Researcher: The target is a bacterial YcfA family protein. Its site combines a lysine-rich helix with neighbouring strands and loops, and the binder is a 75-residue minibinder.

Target sequence: MQRDKSKVEKGLLTKGFRVNENDHHYFIYYTQECKKTTVKTKTSHTKKMKTISDHLLSQMAKQCRLTKSDFLDLIDCPLTQDKYEQILKDRDILK

Starting binder: GEEEEEEEERELLRLAREIARALRRLGVRVLRLSAYRSDDDLFVYIILEDGRVIVFDSVEEAREALRAVRKALSQ

Folding the sequences together gives this model.
Amino acid sequence: MQRDKSKVEKGLLTKGFRVNENDHHYFIYYTQECKKTTVKTKTSHTKKMKTISDHLLSQMAKQCRLTKSDFLDLIDCPLTQDKYEQILKDRDILK
Amino acid sequence: GEEEEEEEERELLRLAREIARALRRLGVRVLRLSAYRSDDDLFVYIILEDGRVIVFDSVEEAREALRAVRKALSQ
Repeated sequence: MQRDKSKVEKGLLTKGFRVNENDHHYFIYYTQECKKTTVKTKTSHTKKMKTISDHLLSQMAKQCRLTKSDFLDLIDCPLTQDKYEQILKDRDILK
Repeated sequence: GEEEEEEEERELLRLAREIARALRRLGVRVLRLSAYRSDDDLFVYIILEDGRVIVFDSVEEAREALRAVRKALSQ
């Protein structure tokens, strides 16, 4: 149920999210045309936790406009950036 | 320790720069090379103009990628 924080962060980077370095580890989705979107999520800065709890994974999924299952698929590879971007377009989050 | 970790991180950055250079020789348009530190891990990533992002978190991973790109250049 939990995931390693670093593996989640690598997954986000791989799927088109880019780091915003202000305050926290914000990851902002950029489209395949390299356009910044309003879709963002963040991970905790606290060093005492190297994993992300199941509850926090659910919150990150909502921020990425996905179900928890789809979010885990995004992070764990089966959901491609192309399919993710299509989901965002189908939900009118991207034009 | 710290000296070995810092050396590995410097090598990762060096390899990523080599990969970006090799990709450019293949005609691949690289927008940016960036790095991100998460606790004890350093991620280095290469952003391409088509929106793809290539991410490395180990020297071995980067060496494999560099070998692959260089092999493509020689063909």

How do they meet?

Modeller: Every structure and outcome here is computed, with no binding measured. The binder lays its sheet against the target helix, where binder F43, Y45, V53 and V55 gather around target L13. Binder D57 and E61 form salt bridges with target K10. Each variant is compared with the incumbent, the best design so far.

Researcher: What does E49M+V53W do? Loop residue E49 grazes target Q32 and C34, while V53, in strand 3, rests on target L13.

Modeller: It is predicted to bind more weakly, and no reliable docking arrangement emerges. Tryptophan may be too bulky beside target L13, though either mutation could contribute.

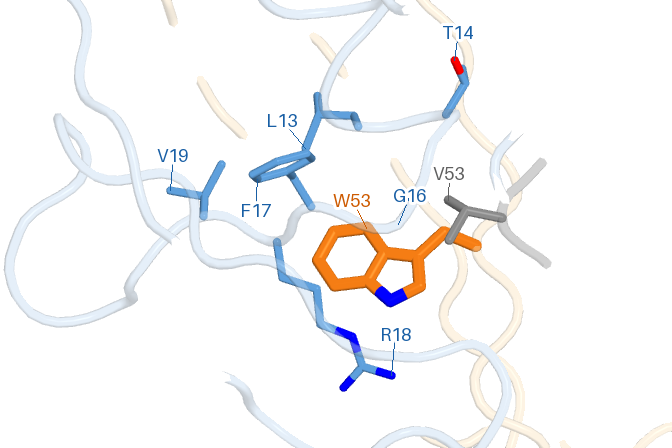
V53W near target L13, T14 and R18, with the old side chain gray, the new one orange and target residues blue. The close-ups each come from a single predicted structure, whose polar contacts are dashed; the description keeps to bonds found in a majority of the models.

Researcher: And Y36W+L48R? In strand 1, Y36 hydrogen-bonds to target E9 and lies against target V19 and F27. L48, in strand 2, brushes target C34.

Modeller: Predicted affinity is about the same, so the starting design stays. W36 trades the bond to target E9 for one to the backbone of target H24, and also reaches target L13 and H25. R48 remains peripheral. The exchanges may simply cancel.

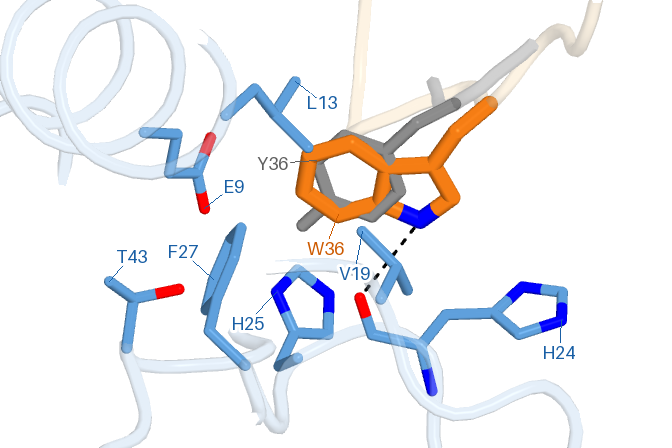
Y36W among target E9, V19, H24, H25 and F27.

Researcher: What about Y36L+F43L? It replaces that same tyrosine, plus the strand 2 phenylalanine touching target S6, K10 and L13.

Modeller: This is expected to enhance affinity and becomes the incumbent. L36 fits against target E9, V19, H24 and F27, and L43 against target E9, K10 and L13. Binder D57 gains a salt bridge to target K7, binder S38 and D41 meet target S6, and binder R32 no longer sits near the like charge of target R18. Smaller hydrophobic side chains may let the sheet settle better.

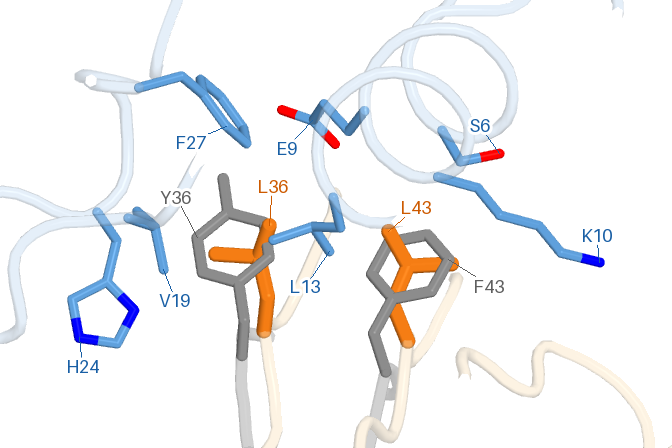
Y36L+F43L with target E9, K10, L13, V19 and F27.

Researcher: How does L43R+V53S fare? L43 lies on target E9, K10 and L13, and V53 shares that leucine.

Modeller: The modelled interaction gets much weaker, with no dependable placement of the binder. Both mutations probably strip hydrophobic cover from target L13, and arginine would bring positive charge beside target K10.

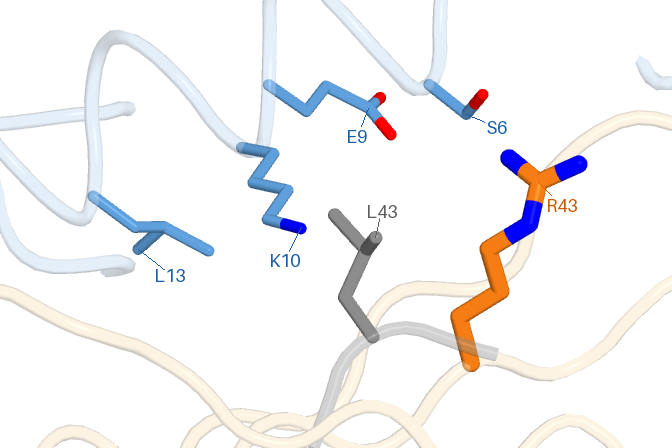
L43R beside target S6, E9, K10 and L13.

Researcher: Take V55S+D57E. V55, in strand 3, contacts target K10 and L13, and loop residue D57 pairs with target K7 and K10.

Modeller: That is a large predicted loss, and the binding geometry is uncertain. Serine offers less nonpolar surface, while glutamate keeps the charge but may hold it too far out for the lysines.

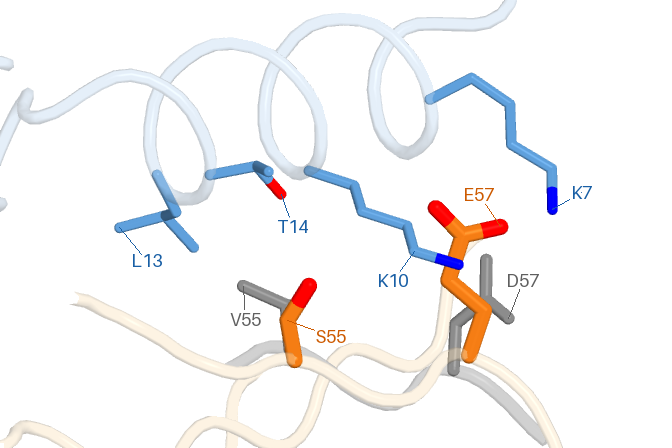
V55S+D57E laid onto the incumbent's pose, near target K7, K10, L13 and T14.

Researcher: What happens with L43P+E61D? L43 faces the target helix, and E61, in binder helix 2, forms a salt bridge with target K10.

Modeller: It is predicted to diminish binding sharply, leaving the contacts unresolved. Proline lacks the backbone NH used in strand pairing and may distort the sheet. The shorter aspartate could also fall short of the lysine.

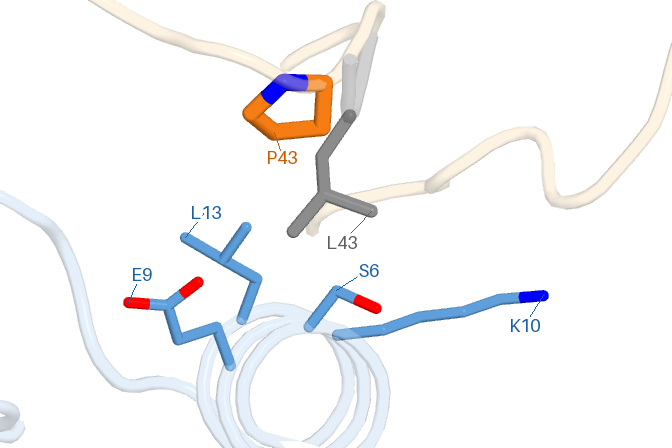
L43P laid onto the incumbent's pose, beside target E9, K10 and L13.

Researcher: And D40T+L43Y? Loop residue D40 only skims target K50, whereas L43 sits against target E9, K10 and L13.

Modeller: Affinity is expected to fall greatly, and the binder finds no convincing position. A large ring with a polar tip may fit poorly where leucine sits, although the lost acid could matter too.

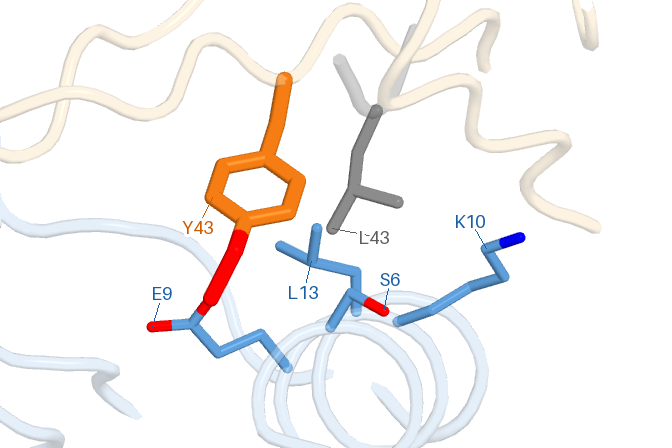
L43Y facing target S6, E9, K10 and L13.

Researcher: R32N+L36F alters strand 1. R32 now forms a salt bridge with target E21, and L36 touches target E9, V19, H24 and F27. What follows?

Modeller: The modelled interaction gets weaker, without a trustworthy picture of the complex. The rigid phenyl ring may suit this patch less well than leucine, but its effect cannot be separated from removing the arginine.

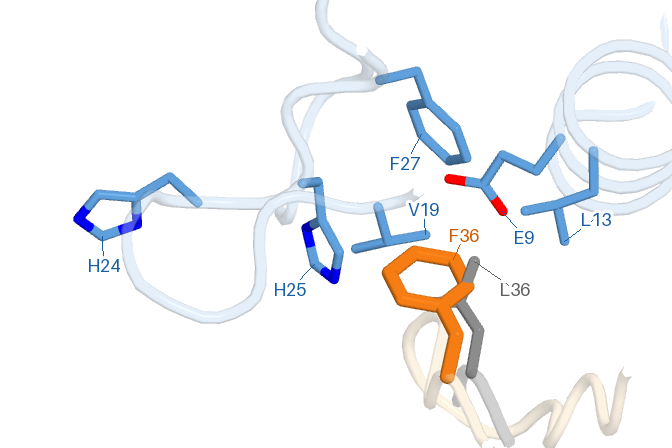
L36F among target E9, V19, H24 and F27.

Researcher: What of R32Q+E49M? Again R32 starts out paired with target E21, and E49 just reaches target C34.

Modeller: Predicted binding is essentially unchanged, and the incumbent stays. Q32 has no persistent partner, while M49 still only grazes target C34. The salt bridge therefore looks dispensable, which casts suspicion on L36F in the previous variant. By similar reasoning, V53W is the likelier cause of the first variant's loss.

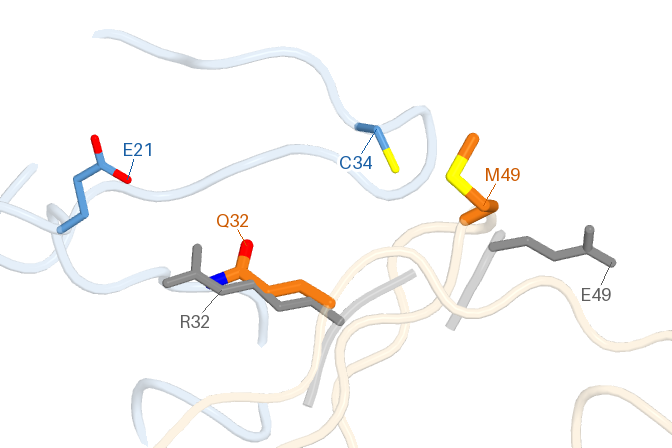
R32Q+E49M with target E21 and C34.

Researcher: Consider D40E+E61R. D40 lies at the fringe near target K50, and E61 pairs with target K10.

Modeller: It is predicted to bind far more weakly, with no clear docking arrangement. Charge reversal is the likely reason, since arginine would repel the lysine that glutamate attracts. The milder loop mutation cannot be excluded, though.

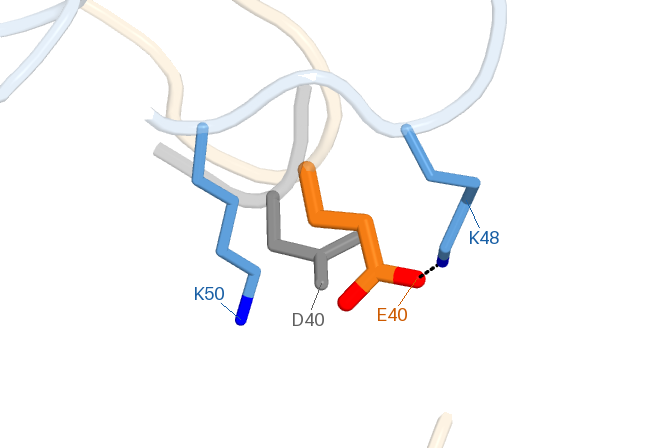
D40E near target K48 and K50.

Researcher: How about I47R+V53T? I47, in strand 2, leans on target R18, and V53 on target L13.

Modeller: That is a large predicted gain, and both mutations are carried forward. R47 lies against target R18 despite their like charges, and T53 still touches target L13. Binder L36 exchanges target H24 for target E21 and H25, and binder R37 gains a backbone hydrogen bond with target H25. Threonine keeps valine's branched shape, unlike serine or tryptophan, which may preserve the fit. The local contacts do not explain so large a gain, but a shift in how strand 1 sits might.

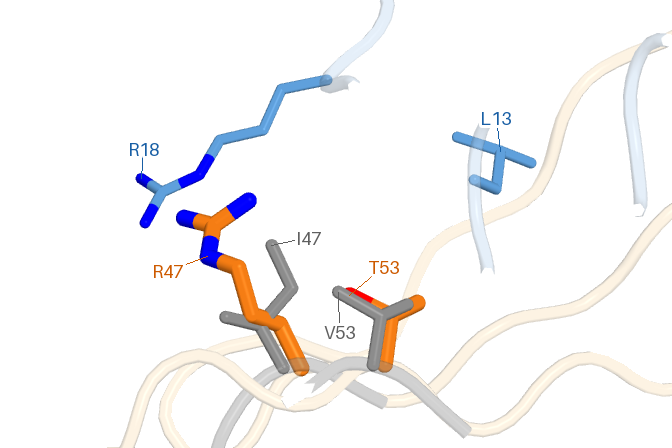
I47R+V53T beside target R18 and L13.

Researcher: What does L43A+D57E do? L43 now contacts target E9 and K10, and D57 bridges target K7 and K10.

Modeller: It is expected to reduce affinity markedly, and the interface is poorly defined. Alanine probably leaves a gap against the helix. This is also another loss involving D57E, though that mutation is not isolated in either variant.

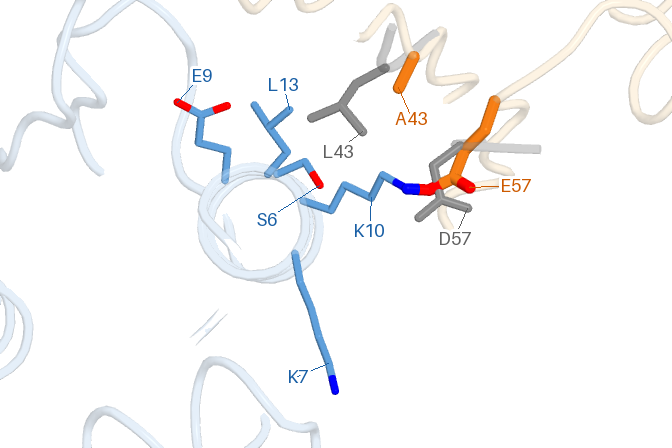
L43A+D57E with target K7, E9, K10 and L13.

Researcher: And S38N+D50I? S38, in strand 1, touches target S6 and hydrogen-bonds to target E9. Loop residue D50 brushes target Q32 and C34.

Modeller: The modelled interaction gets far weaker. N38 hydrogen-bonds to target K5 and E9, I50 skims target Q32, and binder V55 reaches target T14. However, binder L36 loses target E21 and H25, and binder R37 loses its backbone bond with target H25. The longer asparagine may nudge strand 1 out of place, so an added hydrogen bond can cost more than it brings.

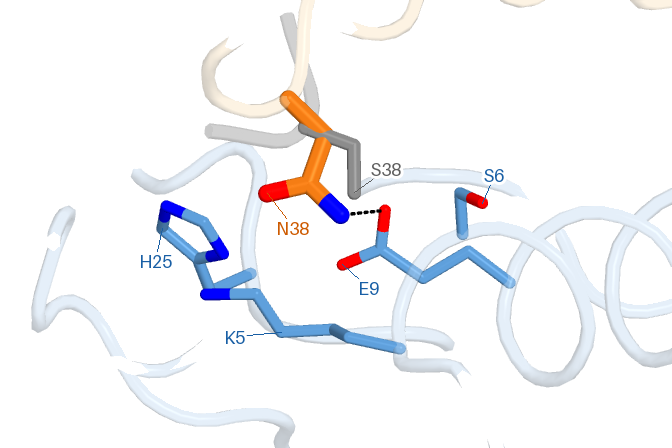
S38N among target K5, S6, E9 and H25.

Researcher: What about D39E+L43Y? Loop residue D39 rests against target K47, and L43 against target E9 and K10.

Modeller: The predicted loss is large, and no new contacts can be assigned with confidence. Tyrosine at position 43 now fares badly alongside different mutations, which suggests it is the shared problem.

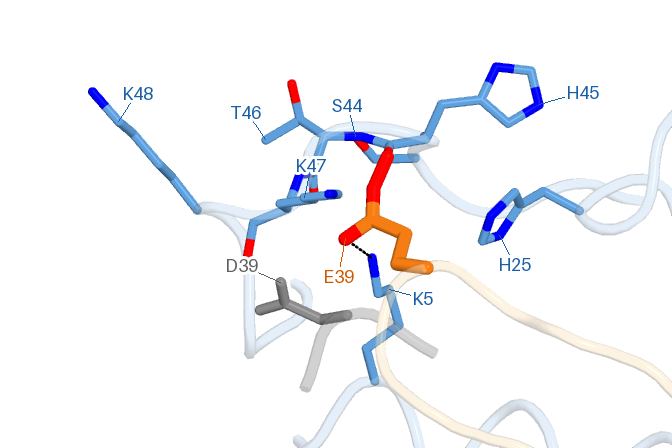
D39E near target K5, H25, T46 and K47.

Researcher: Take E5R+D41I. E5, in binder helix 1, has no lasting target contact. D41, in strand 2, touches and hydrogen-bonds to target S6.

Modeller: The pair is predicted to boost binding and becomes the incumbent. I41 stays against target S6 without the hydrogen bond, and R5 has no steady partner. Isoleucine favors strands and is easier to bury than a charged group, which may help, though an indirect effect of R5 remains possible.

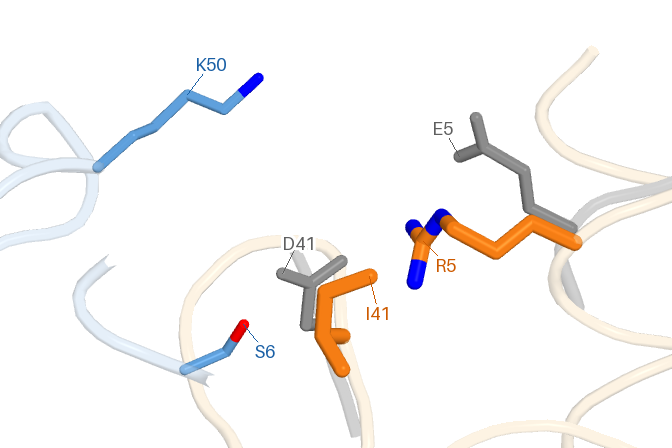
E5R+D41I with target S6 and K50.

Researcher: How does L43M+D50E compare? L43 meets target E9 and K10, while D50 scarcely reaches target Q32.

Modeller: It is expected to reduce affinity. M43 keeps target K10 but loses target E9, and E50 remains marginal. Unbranched methionine probably fills this space less snugly than leucine.

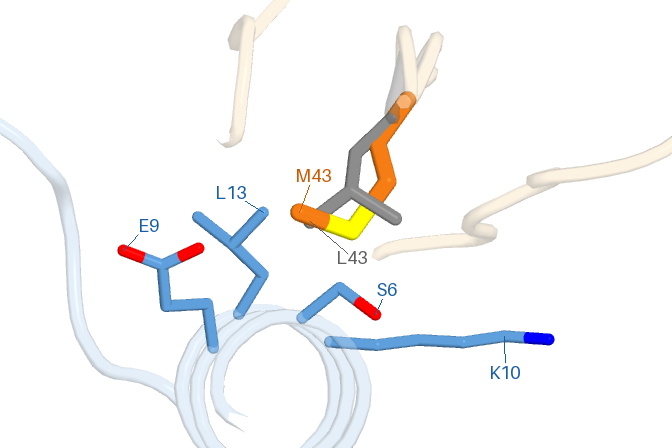
L43M beside target S6, E9, K10 and L13.

Researcher: And E7R+E49S? E7, in binder helix 1, has no regular contact with the target, and E49 grazes target C34.

Modeller: The modelled interaction holds about level, so neither mutation is kept. R7 stays unengaged and S49 only brushes target C34. Both positions seem too peripheral to matter much.

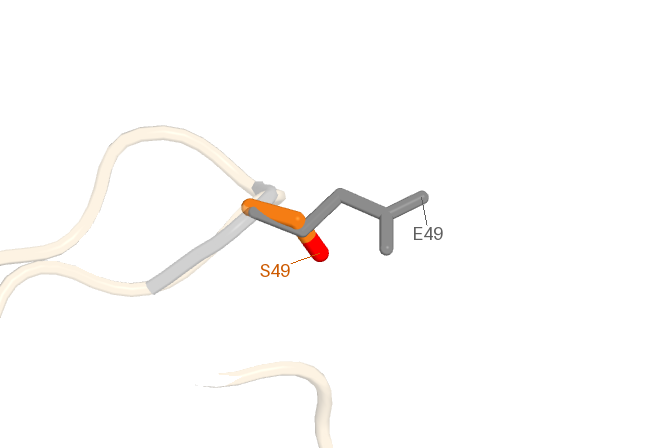
E49S, with no target residue close enough to be drawn.

Researcher: What happens with V55I+D57F? V55 covers target K10 and L13, and D57 forms salt bridges with target K7 and K10.

Modeller: This variant is predicted to bind much more weakly, and its placement is unreliable. Phenylalanine cannot replace the salt bridges, a likely cause, and isoleucine's extra carbon might add crowding.

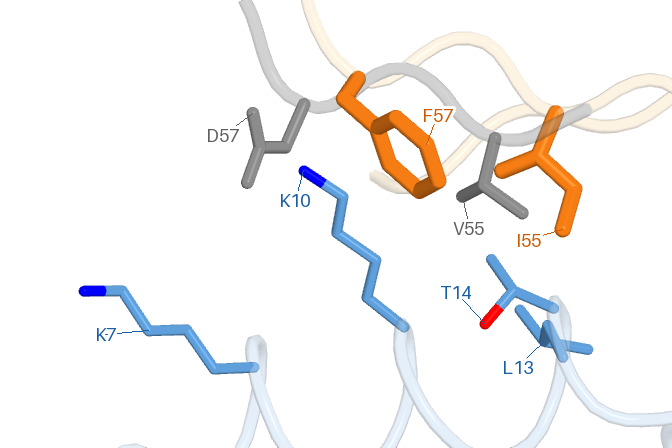
V55I+D57F near target K7, K10, L13 and T14.

Researcher: What about Y45D+R47E, both in strand 2? Y45 lies on target L13, and R47 alongside target R18.

Modeller: It is predicted to diminish binding greatly, with no well-defined complex. Glutamate might seem a natural partner for target R18, but any benefit is perhaps outweighed by replacing the ring on target L13 with a charged residue that suits strands poorly.

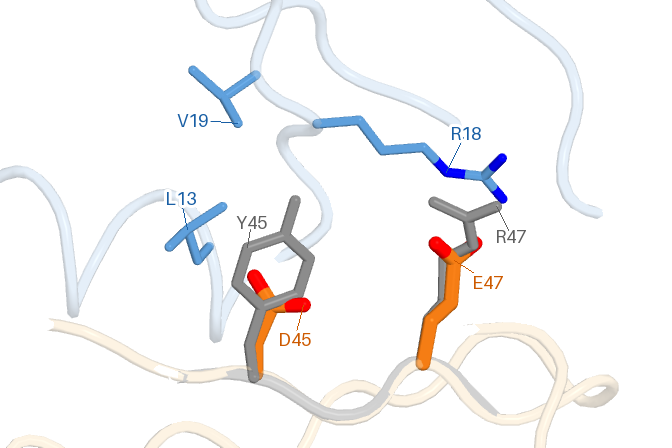
Y45D+R47E laid onto the incumbent's pose, beside target L13, R18 and V19.

Researcher: Which design comes out best overall?

Modeller: The one carrying E5R+Y36L+D41I+F43L+I47R+V53T. It is predicted to bind far more tightly than the start, with a confidently modelled interface.

Final binder: GEEEREEEERELLRLAREIARALRRLGVRVLRLSALRSDDILLVYIRLEDGRTIVFDSVEEAREALRAVRKALSQ

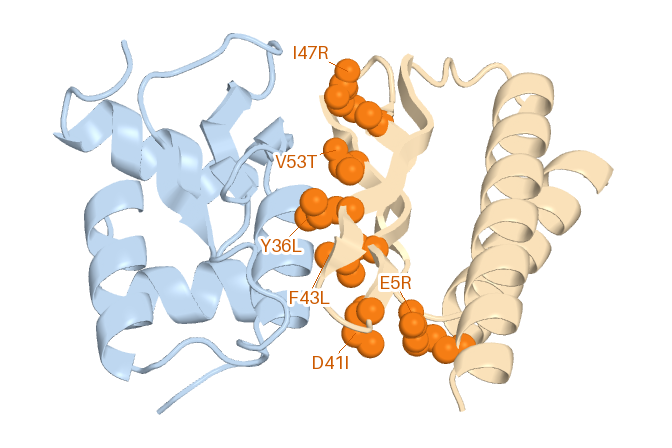
The whole final complex, with the target pale blue, the binder pale orange and side chains that differ from the start as orange spheres.

Researcher: So what does this target want from a binder?

Modeller: The predictions favor a sheet bearing moderately sized hydrophobic side chains, bordered by acids. Binder L36 suits the patch around target V19, H25 and F27, binder L43 fits against target E9 and K10, and binder I41 meets target S6. Binder Y45, T53 and V55 cover target L13 with a ring and compact, branched side chains.

Around the edges, they favor binder D57 and E61 for target K10, with D57 also serving target K7, and binder D39 for target K5. Binder S38 supplies a small hydrogen-bonding partner for target E9. Binder R47 is accommodated beside target R18, so charge alone is an incomplete guide.

Because the mutations come in pairs, individual preferences remain inferences. Still, the predictions argue against replacing leucine at binder position 43, putting a very large or very small side chain at 53, lengthening 38 or 57, stripping nonpolar cover from target L13, or removing the acids that face target K7 and K10.